Side-chain replacements in a nanobody against a DUF1822 domain-containing protein

The target was a DUF1822 domain-containing protein from Cyanobacteriota: MSAVIELSQTNSAGVLAIDLIDLLRAVPEEEHKLVWAILDLEASGDISEVWEAGIVDLETQISSSPIILNWQDLVKLANLFDQVINLTLVACLNAADIPAVDFDITNSACELAFELVDSTVWRIFARREDTLDAFVKPQLQSAA

The starting nanobody, numbered sequentially rather than by an antibody scheme, was: EVQLVESGGGLVQAGGSLRLSCVASGITLKGSIMAWYRQPPGNERDWVATIQYKFTVYADSVKGRFTVSRDNAKNTLYLQMNSLEPEDTATYYCWDRRADIWGQGTLVTVSS

The predicted pose of the binder on its target:
Amino acid sequence: MSAVIELSQTNSAGVLAIDLIDLLRAVPEEEHKLVWAILDLEASGDISEVWEAGIVDLETQISSSPIILNWQDLVKLANLFDQVINLTLVACLNAADIPAVDFDITNSACELAFELVDSTVWRIFARREDTLDAFVKPQLQSAA
Amino acid sequence: EVQLVESGGGLVQAGGSLRLSCVASGITLKGSIMAWYRQPPGNERDWVATIQYKFTVYADSVKGRFTVSRDNAKNTLYLQMNSLEPEDTATYYCWDRRADIWGQGTLVTVSS
């Protein structure tokens, strides 16, 4: 069973309260080993530690092809962003399951998918309902 | 004509090493998502490892023992397999996402 949830809560400054690193922290450890890929990205930050040519080049390459990342590089990248405006991120059982860049998050062969739209709302798909439950509760709480 | 050709398979004792090659012709490998898969005798094809640029992802069963790499000048994908186990016995295939093609496979047999 699969579902999509939306997270749009803002903080006291009026900006989206949950960023990418918060979502990654909620991902169950068994999902870290999946094939993670970015399909769309509009962001800022000094990401040279992960992608030497910088954010503009990374965005350009993503427009031509998904970019795969192992978990450690994905977490590092997430910590290097100053702001993410748009993002499509998927996690699949194998490389052949990575969808085309124009895929629909609600109709995906992947185990997990995350979509950020215009810095306003996260849409999260998880194939397993217990995985999806991880995103409903702890990310919105002030205390663990 | 777009082709992927694997080589380097053979018989090796447990604990040994092999390096597989996948030579591409008719397509440039730079920037493409490529992967190694394997099919054990009588079983379905399983994903082994994926590479794009410097980024690599491995199946748990091979992590720490196998290394995927690429030589863009030779248009060749490699799989270095160390600490081989009998469970690694399979036909190994390379796959390229850009062309959506598979090689013919190379057989690896690991004896105990």
């Amino acid at each position: 069973m699969s579902a999509v949830i939306e997270l749009s809560q803002t903080n006291s400054a009026g900006v989206l309260a949950i960023d990418l690193i918060d979502l990654l922290r909620a991902v169950p450890e068994e999902e870290h080993k999946l094939v993670w890929a970015i399909l769309d990205l509009e962001a800022s930050g000094d990401i040279s530690e992960v992608w030497e040519a910088g954010i503009v080049d990374l965005e350009t390459q993503i427009s031509s092809s998904p970019i795969i990342l192992n978990w450690q590089d994905l977490v590092k990248l997430a910590n290097l962003f100053d702001q993410v405006i748009n993002l499509t991120l998927v996690a699949c059982l194998n490389a052949a399951d990575i969808p085309a860049v124009d895929f629909d998050i609600t109709n995906s062969a992947c185990e997990l998918a995350f979509e950020l739209v215009d810095s306003t709302v996260w849409r999260i798909f998880a194939r397993r309902e217990d995985t999806l439950d991880a995103f409903v509760k702890p990310q919105l709480q002030s205390a663990a | 004509e777009v082709q992927l050709v694997e080589s380097g398979g053979g018989l090796v004792q447990a604990g040994g090493s092999l390096r597989l090659s996948c030579v591409a012709s008719g397509i440039t490998l730079k920037g493409s998502i490529m992967a190694w898969y394997r099919q054990p005798p009588g079983n379905e094809r399983d994903w082994v490892a994926t590479i794009q640029y410097k980024f690599t992802v491995y199946a748990d069963s091979v992590k720490g023992r196998f290394t995927v790499s690429r030589d863009n000048a030779k248009n060749t994908l490699y799989l270095q397999m160390n600490s081989l186990e009998p469970e690694d016995t399979a036909t190994y295939y390379c796959w390229d996402r850009r062309a959506d093609i598979w090689g013919q496979g190379t057989l690896v047999t690991v004896s105990s």

All structures and effects on binding described here were predicted by computer, not measured.

The first candidate was R97M, with the starting design as the reference. The binder's Arg97, in CDR3, lay against target Pro66 and Ile98 and hydrogen-bonded to the backbone of Ile98 and Pro99. Under R97M, the predicted interface became far weaker. No trustworthy binding pose emerged. Methionine keeps a long, flexible chain but cannot donate hydrogen bonds, which may have been the missing ingredient.

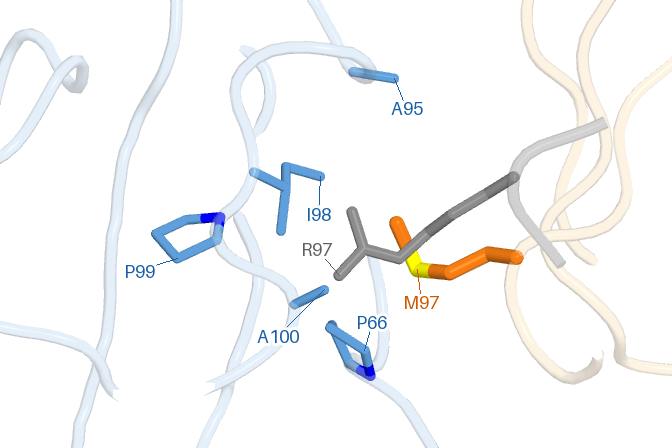
R97M near target Pro66, Ile98 and Pro99, with the old side chain in gray, the new one in orange and the target's residues in blue. Only one of the repeated predictions is pictured each time, with dashes for its possible hydrogen bonds; the discussion ignores those that don't recur across predictions.

Next came Q52N in CDR2. The binder's Gln52 hydrogen-bonded to the backbone of target Pro66 and Ile68 and rested against Ile67 and Ile68. In simulations of the complex, this variant was predicted to bind far less favorably than the reference. Its placement was uncertain. Asparagine offers the same amide on a chain one carbon shorter, so it probably could not reach the same backbone atoms.

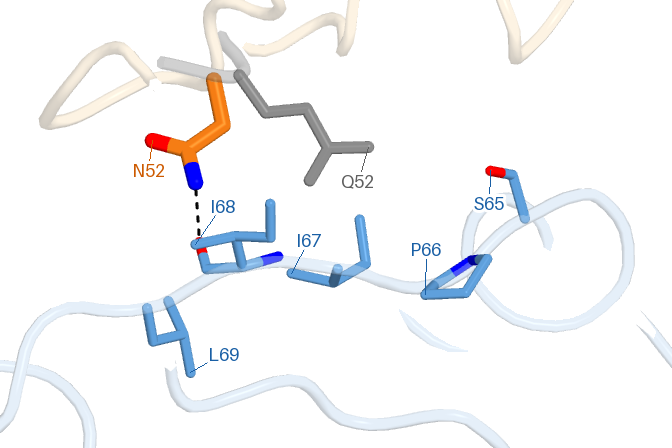
Q52N beside target Pro66, Ile67 and Ile68.

W95Y replaced a CDR3 tryptophan that covered target Ala95 and Ala96. With tyrosine in the binder, predicted affinity fell sharply. The model could not settle on a complex. Alanines present a low, nonpolar surface, which a broad indole likely covers better than a smaller, more polar phenol.

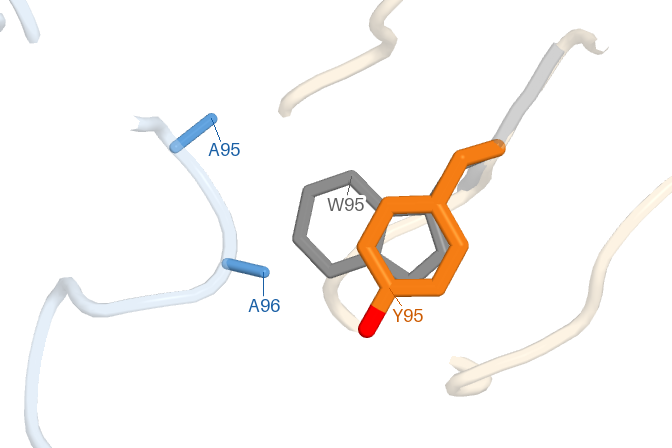
W95Y with target Ala95 and Ala96.

The following candidate paired T50K with Y53S, both in CDR2. The binder's Thr50 touched target Ile68 and Ala95, while its Tyr53 leaned on Trp51 and Ile67 and hydrogen-bonded to Gln61. The variant's modelled grip loosened greatly. No reliable pose was found. A charge in a nonpolar spot and the loss of an aromatic ring were both plausible causes, and the pairing could not separate them.

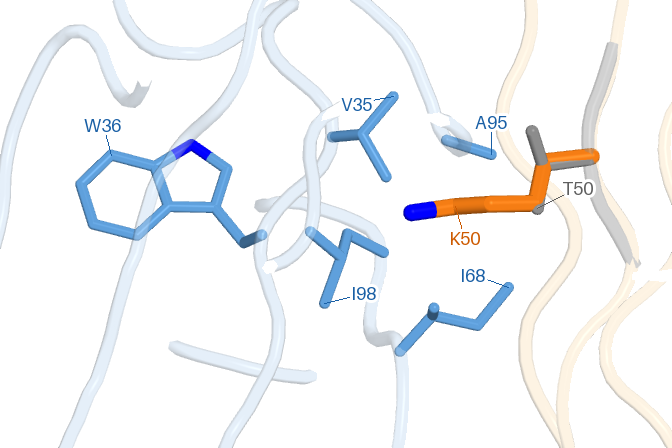
T50K near target Val35, Ile68 and Ala95.

R97P returned to the arginine that bonded to the backbone of target Ile98 and Pro99. Set against the reference, this variant was predicted to be a much weaker binder. It had no dependable pose. Proline lacks both reach and a hydrogen-bond donor, and its ring may also have distorted CDR3.

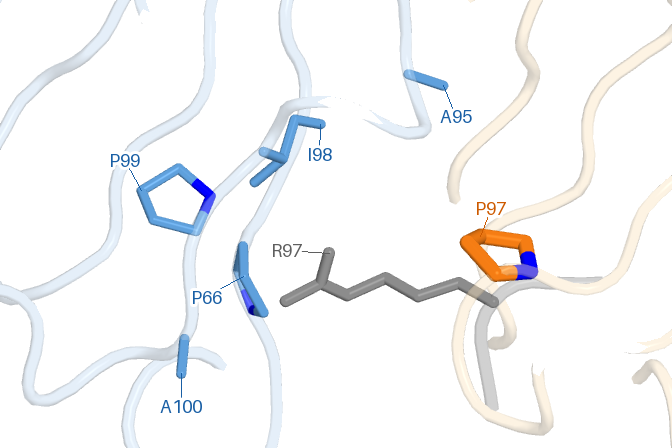
R97P near target Pro66, Ile98 and Pro99.

Q52H and Y58W were then tried together in CDR2. The glutamine bonded to the backbone of target Pro66 and Ile68, whereas the binder's Tyr58 only grazed target Lys33. Under this pair, the computed interface became far weaker. The binding arrangement was unresolved. A rigid imidazole may not reproduce the bonding geometry of an amide, though the tryptophan could also have been responsible.

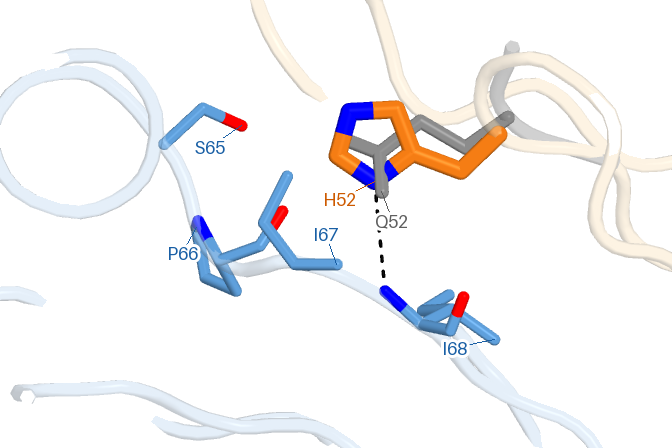
Q52H beside target Pro66, Ile67 and Ile68.

Y53N changed only the binder tyrosine that met target Trp51, Ile67 and Gln61. In simulations, the variant's computed binding was much less favorable than the reference's. It could not be placed with confidence. Asparagine can still form hydrogen bonds, so the result suggested that the ring's nonpolar surface mattered more than polarity.

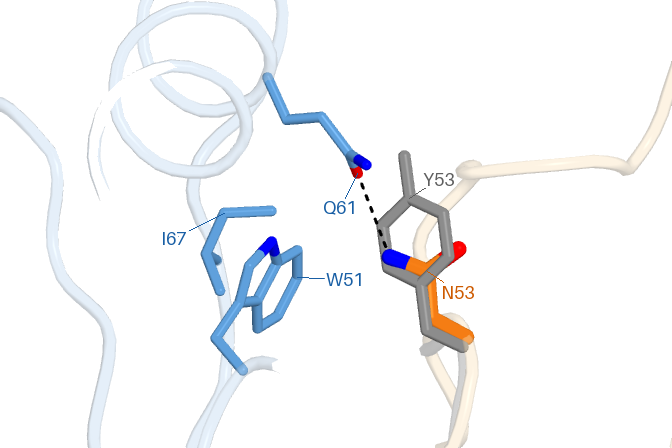
Y53N with target Trp51, Gln61 and Ile67.

Y53W replaced the same tyrosine, with its contacts to target Trp51, Ile67 and Gln61. When tryptophan went into the binder, predicted affinity rose. The new Trp53 sat against target Trp51, without the Ile67 contact or the hydrogen bond to Gln61. A larger aromatic face against the target's own indole probably outweighed those losses. This design became the reference.

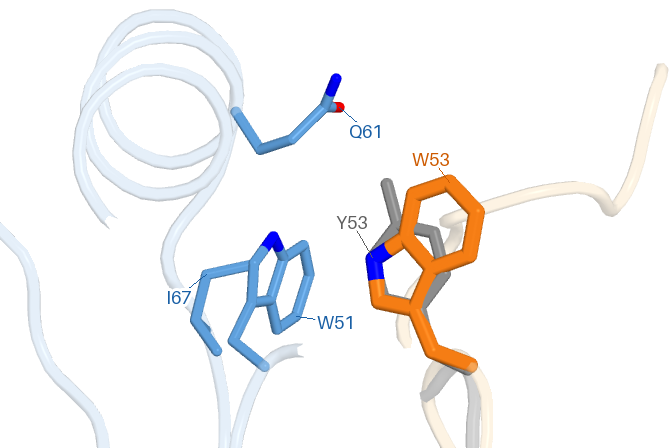
Y53W with target Trp51, Gln61 and Ile67.

Q52N was then tried on the Trp53 background, where the binder's glutamine still bonded to the backbone of target Pro66 and Ile68. The predicted grip loosened drastically. Again there was no credible pose, so the neighboring tryptophan apparently did not make up for the shorter amide.

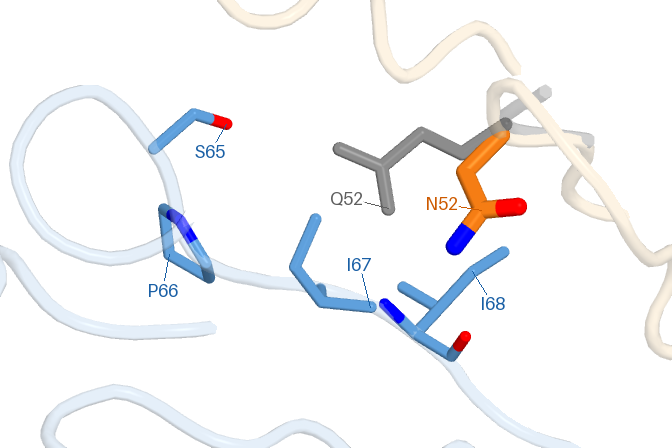
Q52N near target Ser65, Pro66, Ile67 and Ile68.

I51R replaced a CDR2 isoleucine that only brushed target Ile68. Compared with the reference, the variant was a far weaker binder in the prediction. Its position on the target was unclear. So slight a contact did not explain the loss. This residue usually points into a nanobody's core, where an arginine could have unsettled the loop.

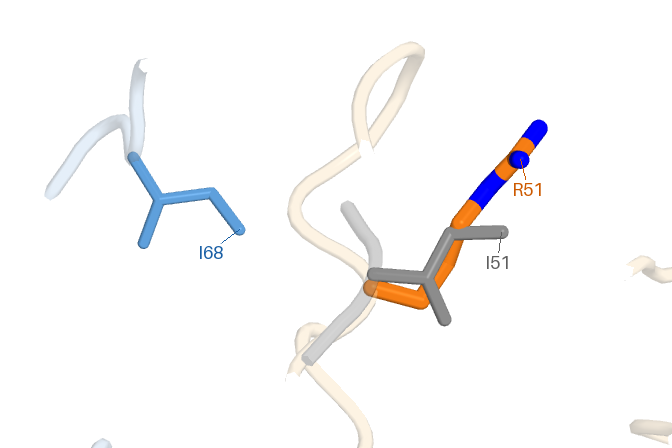
I51R with target Ile68.

I33Q moved to CDR1, where the binder's Ile33 nestled against target Pro66 and Ile68. Under this replacement, the modelled interface weakened severely. No convincing complex formed. Both partners have hydrocarbon side chains, which likely suited a branched, greasy residue better than a polar amide.

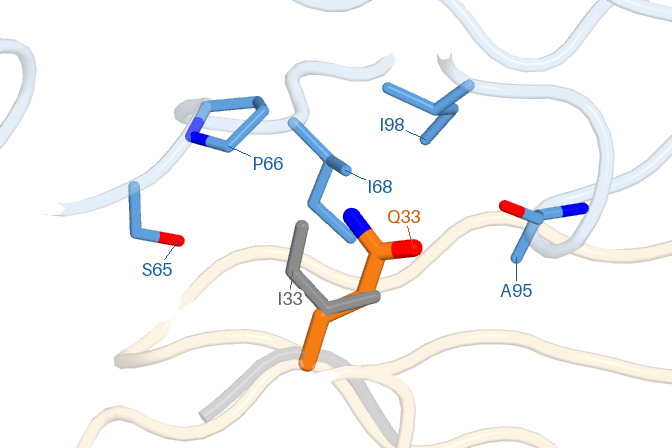
I33Q near target Pro66 and Ile68.

Another candidate combined I33K with Y58W, replacing the isoleucine on target Pro66 and Ile68 and the tyrosine at the fringe of target Lys33. From the simulations, it was expected to bind far less favorably than the reference. The pose was again unreliable. Burying a charge at binder position 33 would be costly, consistent with the glutamine result, but Y58W was never tested alone and its share remained unknown.

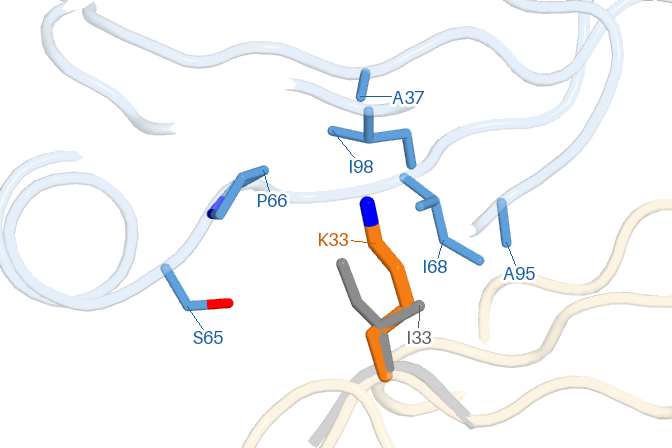
I33K near target Pro66 and Ile68.

T50V replaced the binder threonine that touched target Ile68 and Ala95. With valine there, computed affinity rose. The new side chain kept both contacts. In the binder's surrounding residues, Trp47 gained a hydrogen bond to the backbone of target Leu93, the Thr56 backbone regained a bond to Asn70 seen in the starting design, and Val57 lost touch with target Val35. Valine has nearly threonine's shape, with a methyl in place of the hydroxyl, which probably suited these nonpolar surroundings. T50V joined Y53W in the reference.

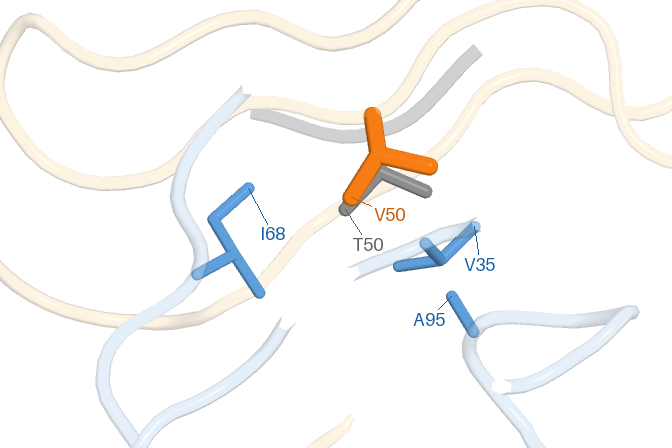
T50V with target Val35, Ile68 and Ala95.

T56K altered a CDR2 residue whose backbone hydrogen-bonded to target Asn70. The predicted grip neither tightened nor loosened appreciably. Lysine kept the same bond, as might be expected for a contact that does not use the side chain. The reference retained threonine.

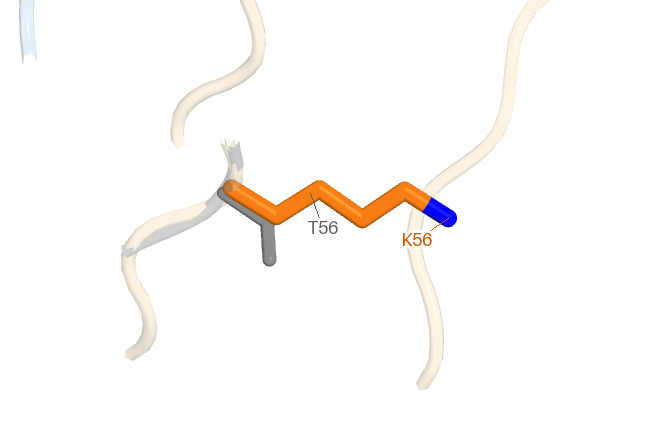
T56K, with no target residue close enough to be drawn.

W53K replaced the binder's tryptophan, which by then rested on both Trp51 and Gln61 of the target. Set against the reference, the variant was predicted to be a much weaker binder. Lysine still reached Trp51 but not Gln61, and the binder's Phe55 lost its contact with target Ile67. A thin, charged chain was evidently a poor substitute for a broad ring.

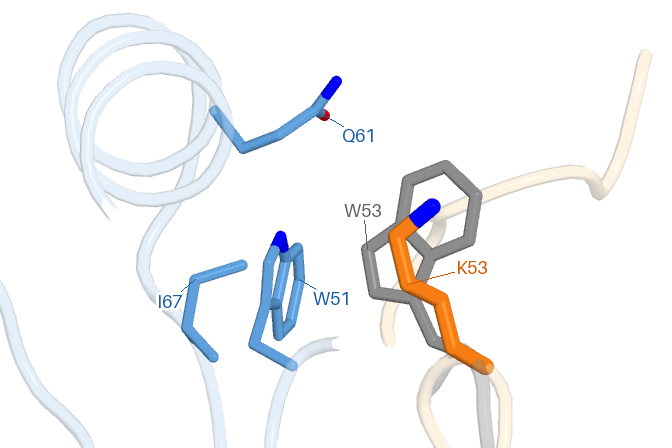
W53K with target Trp51, Gln61 and Ile67.

Q52V replaced the glutamine bonded to the backbone of target Pro66 and Ile68. Under Q52V, the predicted interface became far weaker. The model found no secure placement. Valine might seem a match for the nearby target isoleucines, but it is short and its side chain cannot hydrogen-bond, again pointing to a need for a polar group at the right distance.

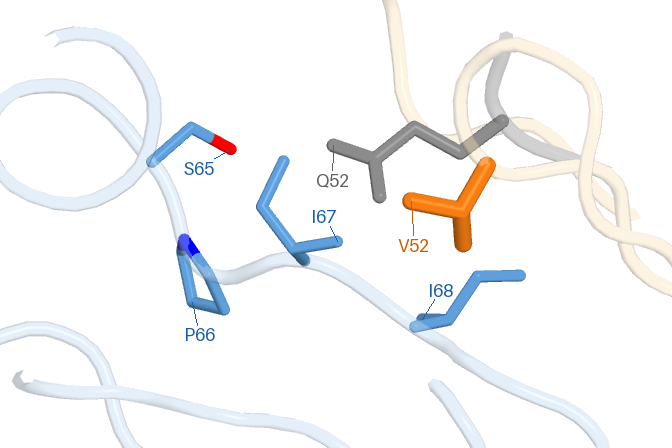
Q52V beside target Pro66, Ile67 and Ile68.

V50I and R97Y came as a pair. The binder's valine touched target Ile68 and Ala95, and its arginine lay on Pro66 and Ile98 while bonding to the backbone of Ile98 and Pro99. In simulations, the variant was predicted to bind more favorably than the reference. Isoleucine kept Ile68 and traded Ala95 for target Val35. Tyrosine preserved the arginine's contacts and added a hydrogen bond to the backbone of target Ala100. Fuller packing and a rigid ring with a polar tip could each have helped, but neither replacement was tested alone. Both were carried into the reference.

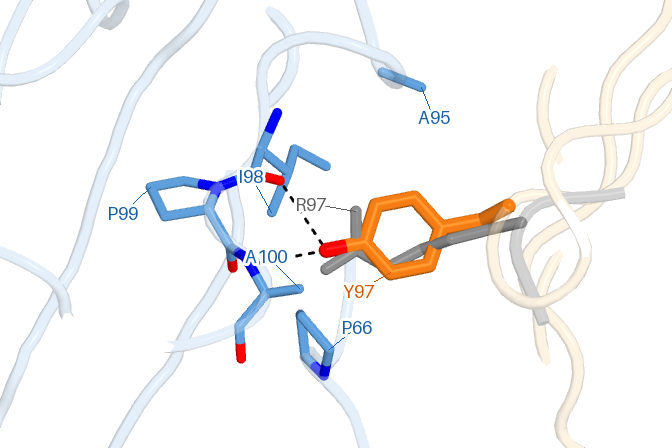
R97Y with target Pro66, Ile98, Pro99 and Ala100.

I50F replaced the binder isoleucine lying against target Val35 and Ile68. When phenylalanine was introduced, predicted affinity dropped steeply. No well-defined pose remained. The site had accepted valine and isoleucine, so the ring was probably too bulky or the wrong shape despite being nonpolar. The reference was unchanged.

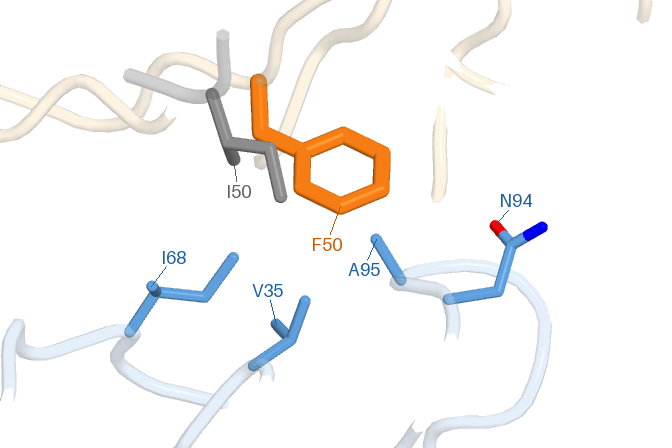
I50F near target Val35, Ile68 and Ala95.

The best design overall differed from the start by T50I, Y53W and R97Y. It was predicted to bind far better than the starting nanobody, with a confidently modelled interface.

Its sequence was: EVQLVESGGGLVQAGGSLRLSCVASGITLKGSIMAWYRQPPGNERDWVAIIQWKFTVYADSVKGRFTVSRDNAKNTLYLQMNSLEPEDTATYYCWDYRADIWGQGTLVTVSS

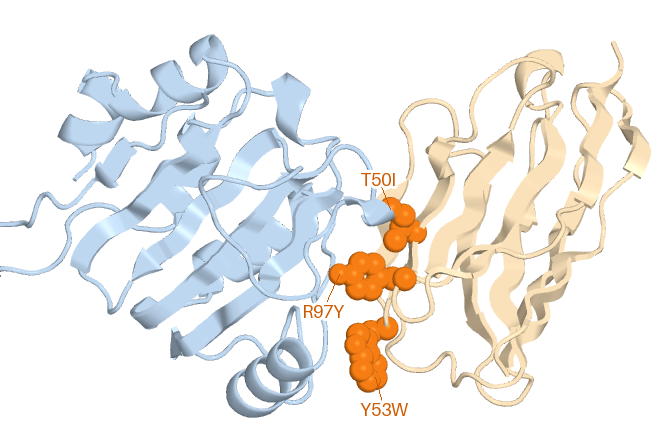
The whole final complex, with the target in pale blue, the binder in pale orange and the side chains that differ from the start as orange spheres.

Taken together, the predictions favored a binder that covered the target's nonpolar loop residues while hydrogen-bonding to their exposed backbone. Around target Ile68, that meant isoleucine at binder position 33, a branched aliphatic residue at 50, and glutamine at 52 to reach the backbone of Pro66 and Ile68. Tryptophan was preferred at binder position 53, against target Trp51, and at 95, over target Ala95 and Ala96. Position 97 appeared to need a long side chain able to donate a hydrogen bond to the target backbone around Ile98, as arginine and tyrosine can. The binder's Tyr37, Trp47, Lys54, Phe55, Val57 and Asp60 also made contacts but were never varied, while position 56 contributed through its backbone and tolerated lysine.

The predictions disfavored polar or charged replacements at binder position 33, arginine at 51, and small polar or charged residues at 53. They also argued against phenylalanine at 50, shorter side chains at 52, a smaller ring at 95, and methionine or proline at 97.